Nanobody variants against a prophage protein from Gammaproteobacteria

Target sequence: MISTLKFNELEKRVVALELALTSMQRKGSVPEGMALLTTLATEMGLSTCKAEELARNCGVMIVRHGNGHAVHEAKFREAALIIIKGAKRKYGSKYWYHPLIGKFTMSVRPQL

Starting nanobody, numbered sequentially along the chain: EVQLVESGGGLVQAGGSLRLSCVASGISLSGKLLAWYRQPPGNERDWVATIHYDGTGYADSVKGRFTVSRDNAKNTLYLQMNSLEPEDTATYYCWDVTNDIWGQGTLVTVSS

Predicted structure:
Amino acid sequence: MISTLKFNELEKRVVALELALTSMQRKGSVPEGMALLTTLATEMGLSTCKAEELARNCGVMIVRHGNGHAVHEAKFREAALIIIKGAKRKYGSKYWYHPLIGKFTMSVRPQL
Amino acid sequence: EVQLVESGGGLVQAGGSLRLSCVASGISLSGKLLAWYRQPPGNERDWVATIHYDGTGYADSVKGRFTVSRDNAKNTLYLQMNSLEPEDTATYYCWDVTNDIWGQGTLVTVSS
Repeated sequence: MISTLKFNELEKRVVALELALTSMQRKGSVPEGMALLTTLATEMGLSTCKAEELARNCGVMIVRHGNGHAVHEAKFREAALIIIKGAKRKYGSKYWYHPLIGKFTMSVRPQL
Repeated sequence: EVQLVESGGGLVQAGGSLRLSCVASGISLSGKLLAWYRQPPGNERDWVATIHYDGTGYADSVKGRFTVSRDNAKNTLYLQMNSLEPEDTATYYCWDVTNDIWGQGTLVTVSS
């Protein structure tokens, strides 16, 4: 039986690996080095509102692209991984907390 | 062995200015996601400002009054605080978010 602490560490590592794999597989209309904020939010299981808050609060510039917004992909992913690594959750709760973005959900948690 | 040490706090009248410093030892601040937090008396820690590479973010309550900066050669994070108000009274902490390392804090008291 995996401890709650060990389980949370594995979940964080799985989220990090899924982000890396999505980056390798993604094909987009966005210029090289940029990604749509909505695409990154979806990939990470974050609301668009929380992804926007993450970018703003972590110093990742948000620029307009068409009817939406784009960000520097590498900077956003680096900041997001730092937040995910530092986020905390009570056992059984779907809510995560990190001081920089507050309370949020991630839909990438696997059921084991 | 790894430490973040804040300094520059003190007593200042409303409308005044202070500059806080956070000197790191045992680690480099270059490339790190760094933040300032503050803890008002009897309250929880609140986010103040973040810097990552050239990107910055600020809490709404301090925008336009506070400026975060970094001097990588001195391994030092700064917070320039202008137009101070009594509600800015708090213990101010620097946080290396990347490595999850906190300083011990420096007290700022703003008198009316």

All structures and binding outcomes here are computed predictions, not measurements.

Variant 1. We begin with Tyr53→Thr and Gly55→Ala in CDR2 and Val97→Ile in CDR3, which are predicted to diminish binding sharply. Tyr53 lies against the target's Glu78 and hydrogen-bonds to it, whereas threonine bonds to Lys75 instead. Ala55 gains contact with target Gly59, but Ile97 only grazes the Leu100 that valine rests on, and the binder's Tyr37 and Thr50 lose packing too. The starting design remains our reference, the best so far.

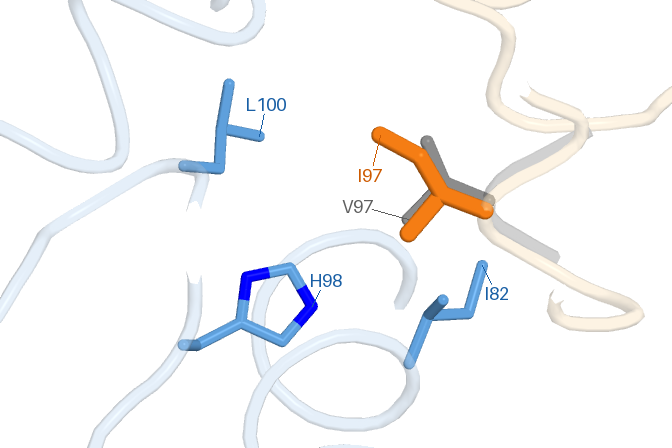
Val97→Ile near target Ile82, His98 and Leu100, with the old side chain gray, the new one orange and the target's residues blue. These views use one predicted model apiece and draw its polar contacts as dashes; the text counts only contacts that most of the models share.

Variant 2. Leu33→Met in CDR1, Gly57→Leu in CDR2 and Val97→Thr together bring a steep predicted drop in binding. No reliable pose emerges, so we have only the old contacts to go on. Leu33 and Val97 meet a nonpolar patch formed by the target's Cys58, Ile82 and Leu100, while Gly57 skims Arg56. We cannot tell which substitution is responsible.

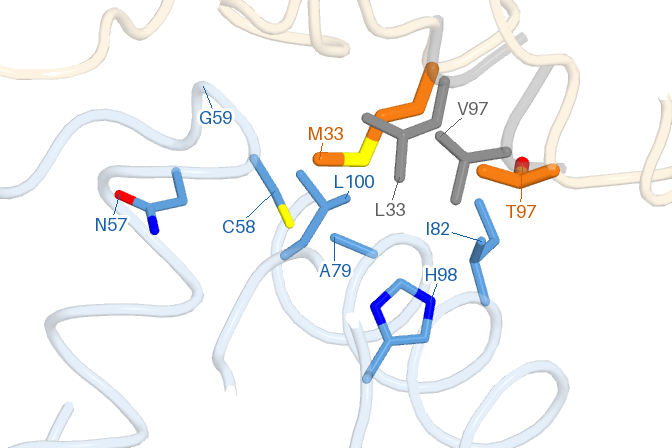
Leu33→Met and Val97→Thr laid onto the earlier pose, near target Cys58, Ile82 and Leu100.

Variant 3. His52→Phe, alone in CDR2, is predicted to diminish binding greatly. Histidine hydrogen-bonds to the target's Glu78, which a phenyl ring cannot do. The nanobody takes up a different pose, with Phe52 against target Cys58, Ile82 and Leu100. The lost bond may have helped to orient this particular design.

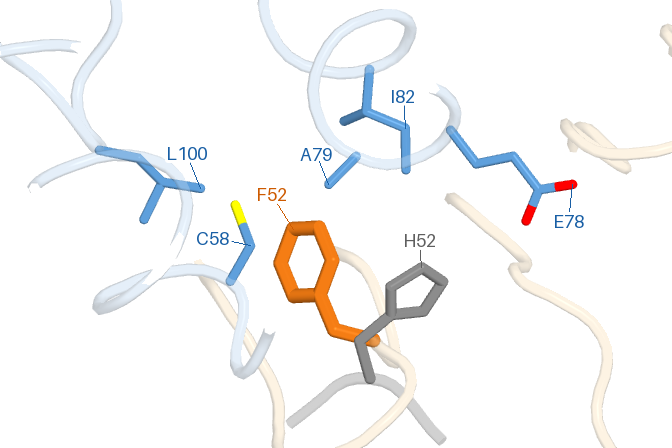
His52→Phe with target Cys58, Glu78, Ile82 and Leu100.

Variant 4. With Gly57→Ser, predicted binding is essentially unchanged. Where glycine just brushes the target's Arg56, serine hydrogen-bonds to that residue's backbone and leans on Asn57. The added contacts bring no clear benefit here, so the reference stays.

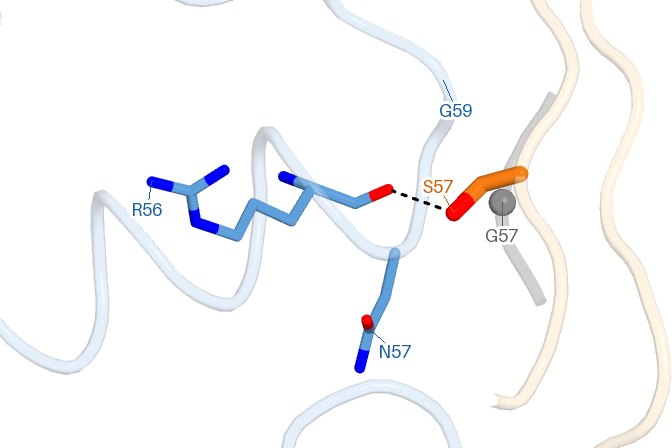
Gly57→Ser beside target Arg56, Asn57 and Gly59.

Variant 5. Next come Leu33→Glu, Thr50→Phe in CDR2 and Tyr53→Arg, a set predicted to diminish binding severely. The complex cannot be modelled with confidence. Glutamate would bring charge to the target's nonpolar Cys58 and Ile82, phenylalanine cannot make Thr50's hydrogen bond to the target's Asn57 backbone, and arginine removes the ring beside Glu78. Any of these could contribute.

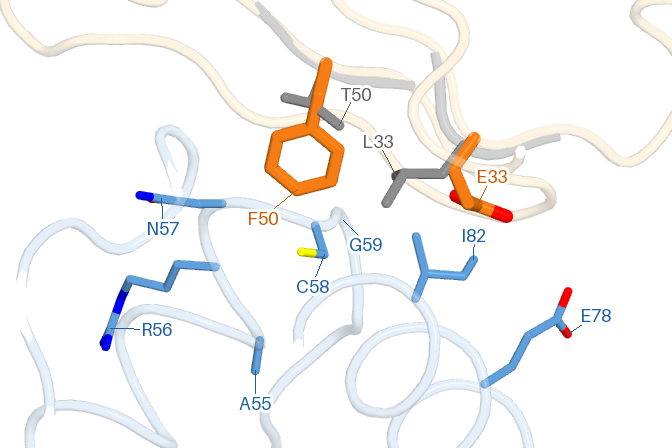
Thr50→Phe and Leu33→Glu laid onto the earlier pose, near target Asn57, Cys58 and Ile82.

Variant 6. Gly57→Ala is predicted to boost binding. The new methyl group rests against the target's Asn57, where glycine has no side chain to offer. Alanine may also steady the backbone, though the contacts do not explain why it outperforms serine. Ala57 is carried forward in the new reference.

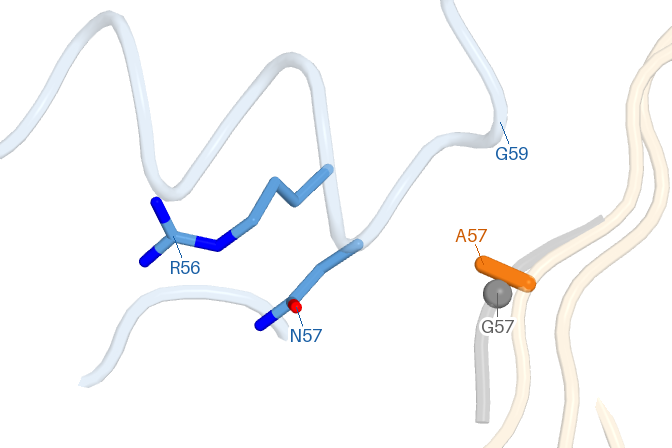
Gly57→Ala beside target Arg56, Asn57 and Gly59.

Variant 7. Combining His52→Phe, Ala57→Ser and, in CDR3, Asp100→Asn gives a predicted boost in binding. This time Phe52 gives up the hydrogen bond to target Glu78 but nestles among Val60, Ala79, Lys75 and Glu78, whose hydrocarbon portions suit an aromatic ring. Ser57 keeps the contact with target Asn57 and bonds to the Arg56 backbone. The binder's residue 100 has no lasting contact in either form. Since neither Phe52 nor Ser57 helps the starting design alone, the gain may depend on the combination or on Asn100. All three enter the reference.

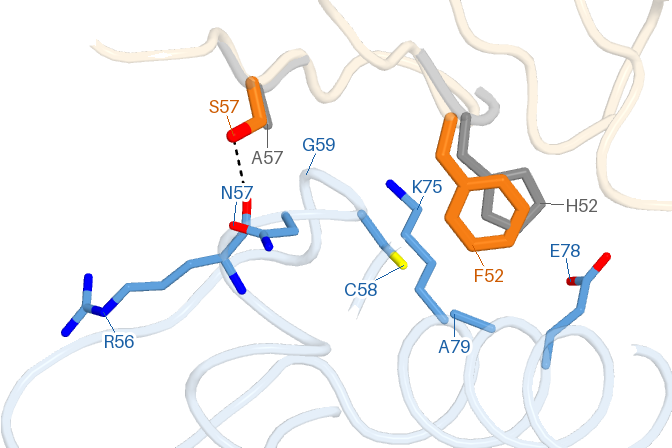
His52→Phe and Ala57→Ser with target Arg56, Asn57, Lys75, Glu78 and Ala79.

Variant 8. Gly31→Lys in CDR1, Gly55→Asn and Trp95→Val in CDR3 are predicted to diminish binding. Lys31, like glycine, only skims the target's Glu78, and Asn55 gains a hydrogen bond to the Gly59 backbone. Valine, however, loses the tryptophan's broad contact with target His98 and Pro99. The binder's Tyr37 also loses its bond to the Pro99 backbone, and its Asp54 loses the salt bridge it makes with target Lys75 in the reference. These losses plausibly outweigh the gain.

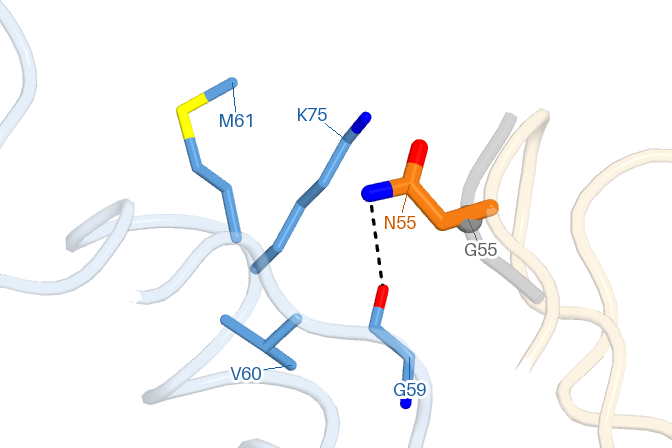
Gly55→Asn near target Gly59, Val60, Met61 and Lys75.

Variant 9. Predicted binding falls heavily with Leu33→Met, Tyr53→Glu and Asp54→Ser in CDR2. Met33 keeps leucine's partners and adds the target's Ala79, while Ser54 and the backbone of Glu53 hydrogen-bond to Glu78. But the salt bridge to target Lys75 is gone, and an acid now sits beside the acidic Glu78. The pose shifts, rearranging the contacts of the framework's Trp47 and pulling Tyr37 off target Pro99. The new bonds apparently cannot compensate.

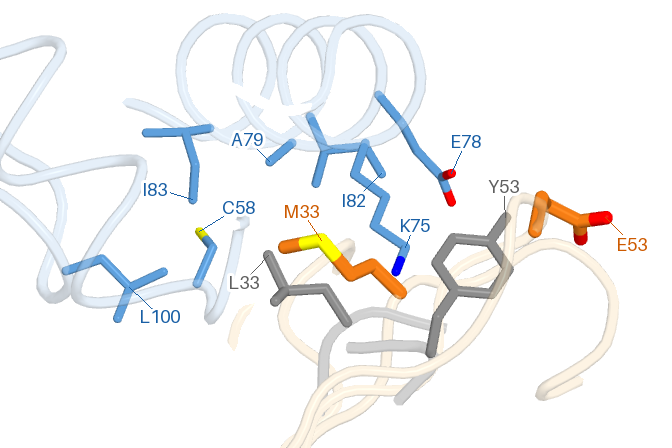
Leu33→Met and Tyr53→Glu with target Cys58, Lys75, Glu78, Ala79 and Ile82.

Variant 10. Tyr53→Lys by itself is predicted to diminish binding drastically. In the reference, tyrosine lies along the target's Lys75 and Glu78 and hydrogen-bonds to the latter. Lysine might seem a natural partner for glutamate, yet it bonds only through its backbone. The pose slides, and the binder's Leu33 leaves target Cys58 as Tyr37 leaves Pro99. We can infer that the ring's fit matters more here than an opposite charge.

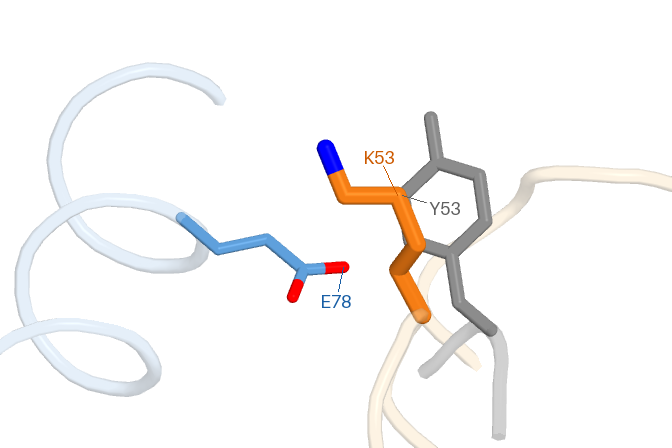
Tyr53→Lys near target Glu78, with the old binder laid onto the new pose.

Variant 11. Gly31→Asp, Ser57→His and Thr98→Tyr in CDR3 leave predicted binding diminished. Asp31 makes no lasting contact, and Tyr98 stays on the target's Ile82 while also reaching Lys85. His57 lies against target Arg56 and Asn57 but lacks serine's hydrogen bond, and the binder's Trp47 comes away from Asn57 and Leu100. Extra bulk at position 57 is one possible cause, though it is not tested alone.

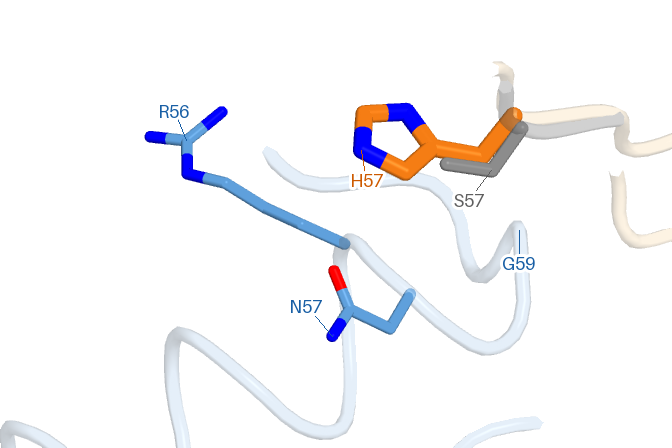
Ser57→His beside target Arg56, Asn57 and Gly59.

Variant 12. A large loss of binding is predicted for Phe52→Trp, Asp54→His and Val97→Gly. The modelling finds no dependable arrangement of the two proteins. Tryptophan may be too big for the space by the target's Val60 and Ala79, histidine lacks the negative charge that pairs with Lys75, and glycine removes the side chain covering Leu100. Their effects cannot be separated.

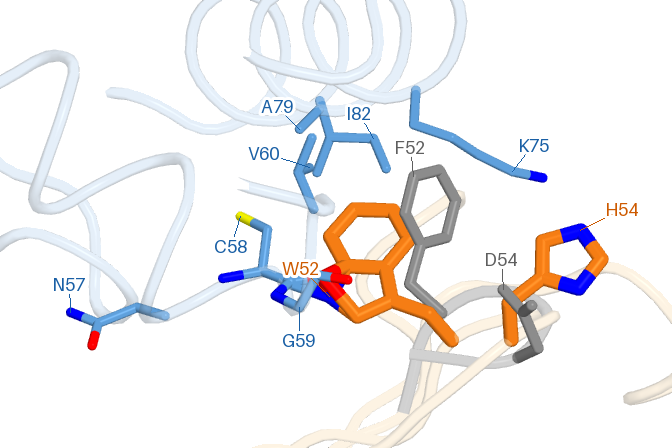
Phe52→Trp and Asp54→His near target Val60, Lys75 and Ala79.

Variant 13. Thr98→Leu makes little difference to predicted binding. Leucine rests on the target's Ile82 just as threonine does, and the binder's Val97 now reaches that residue too. A more hydrophobic side chain seems to add little here, and we keep threonine.

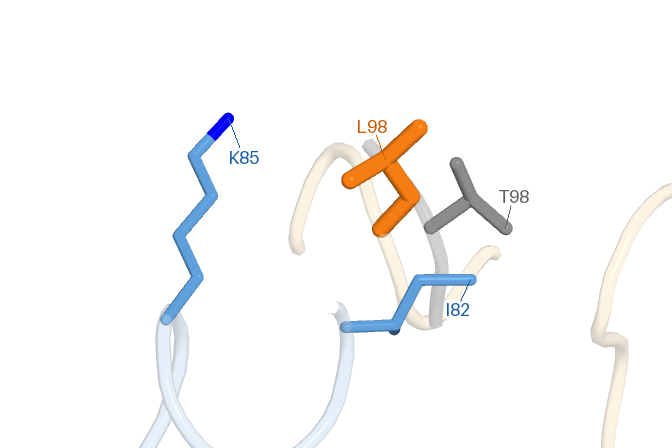
Thr98→Leu near target Ile82 and Lys85.

Variant 14. Predicted binding holds level with Thr98→Asn. Asparagine also touches the target's Ile82, as do the binder's Phe52 and Val97 now, while Leu33 reaches target Leu100. Position 98 appears to accept polar and nonpolar side chains alike, and the reference is unchanged.

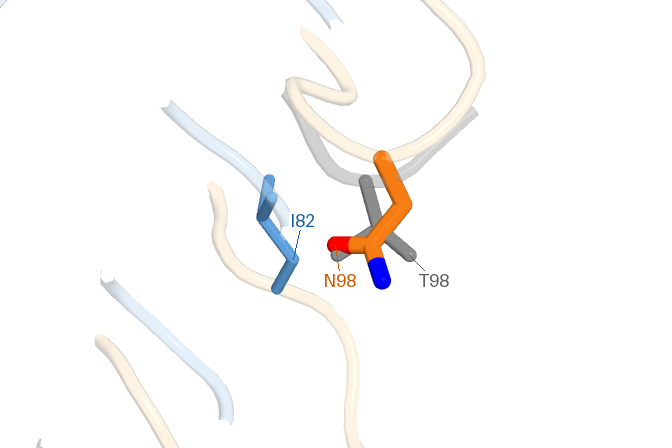
Thr98→Asn beside target Ile82.

Variant 15. Leu33→Tyr, Tyr53→Asp and Gly55→Gln are predicted to diminish binding by a wide margin. No trustworthy pose is available to inspect. Tyrosine could crowd the target's Cys58 and Ile82, aspartate replaces the valuable ring with a charge that may repel Glu78, and glutamine adds bulk near Gly59. The blame cannot be placed on any one of them.

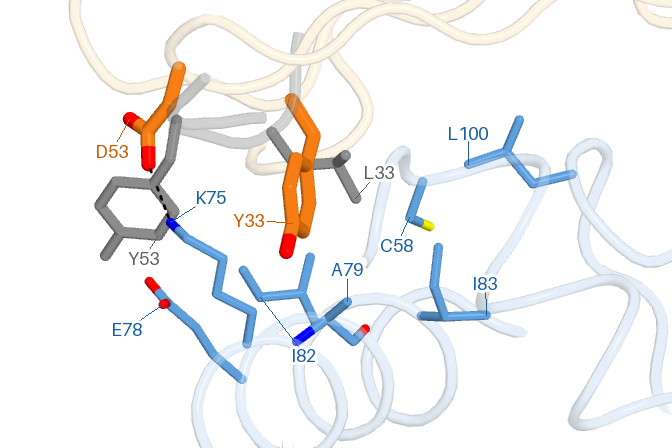
Leu33→Tyr and Tyr53→Asp with target Cys58, Lys75, Glu78 and Ile82.

Variant 16. Lys32→Asp in CDR1 is predicted to leave binding about where it is. Neither side chain makes a persistent contact with the target, which probably explains why reversing the charge matters so little. Lysine stays.

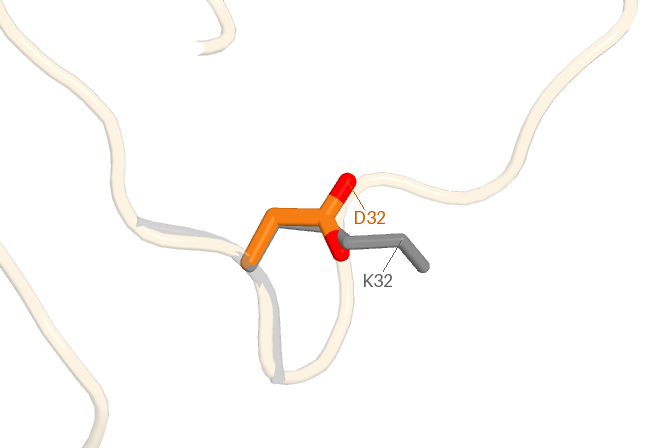
Lys32→Asp, with no target residue close enough to be drawn.

The best design overall is variant 7, which differs from the start by His52→Phe, Gly57→Ser and Asp100→Asn. It is predicted to bind far better than the starting nanobody, and its interface is modelled with confidence.

Final sequence: EVQLVESGGGLVQAGGSLRLSCVASGISLSGKLLAWYRQPPGNERDWVATIFYDGTSYADSVKGRFTVSRDNAKNTLYLQMNSLEPEDTATYYCWDVTNNIWGQGTLVTVSS

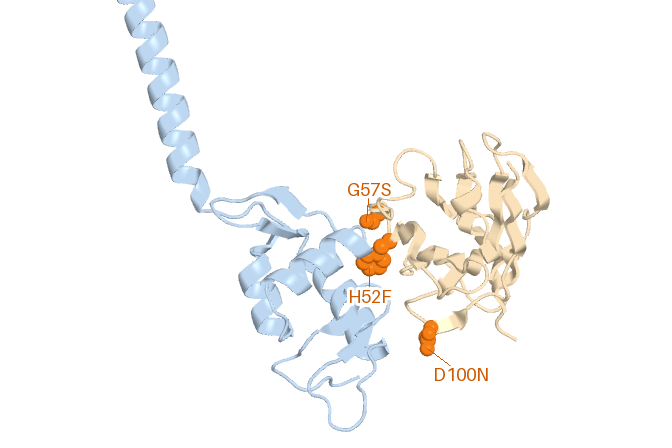
The whole final complex, with the target pale blue, the binder pale orange and the side chains that differ from the start as orange spheres.

So what does this target want? Along its helix from Lys75 to Ala79, the predictions favor the binder's Tyr53, whose importance a single substitution supports, flanked by an acid at 54 and phenylalanine at 52. That phenylalanine succeeds only in the company of Ser57 and Asn100. Near the target's Arg56 and Asn57, they favor a small residue at binder position 57, alanine or serine depending on context, with Thr50 bonding to the target backbone.

The favored design also covers the target's Cys58, Ile82 and Leu100 with the aliphatic Leu33 and Val97. Its aromatic Tyr37, Trp47 and Trp95 meet the stretch from target His98 to Leu100. Binder positions 32 and 98 appear tolerant.

The predictions argue against replacing Tyr53 with a small or charged residue. Less firmly, since these substitutions come in groups, they argue against bulk at 57, shrinking Trp95, removing the charge at 54, and altering Leu33, Thr50 or Val97. Above all, they favor preserving the overall fit, because new contacts repeatedly fail to pay when existing ones slip.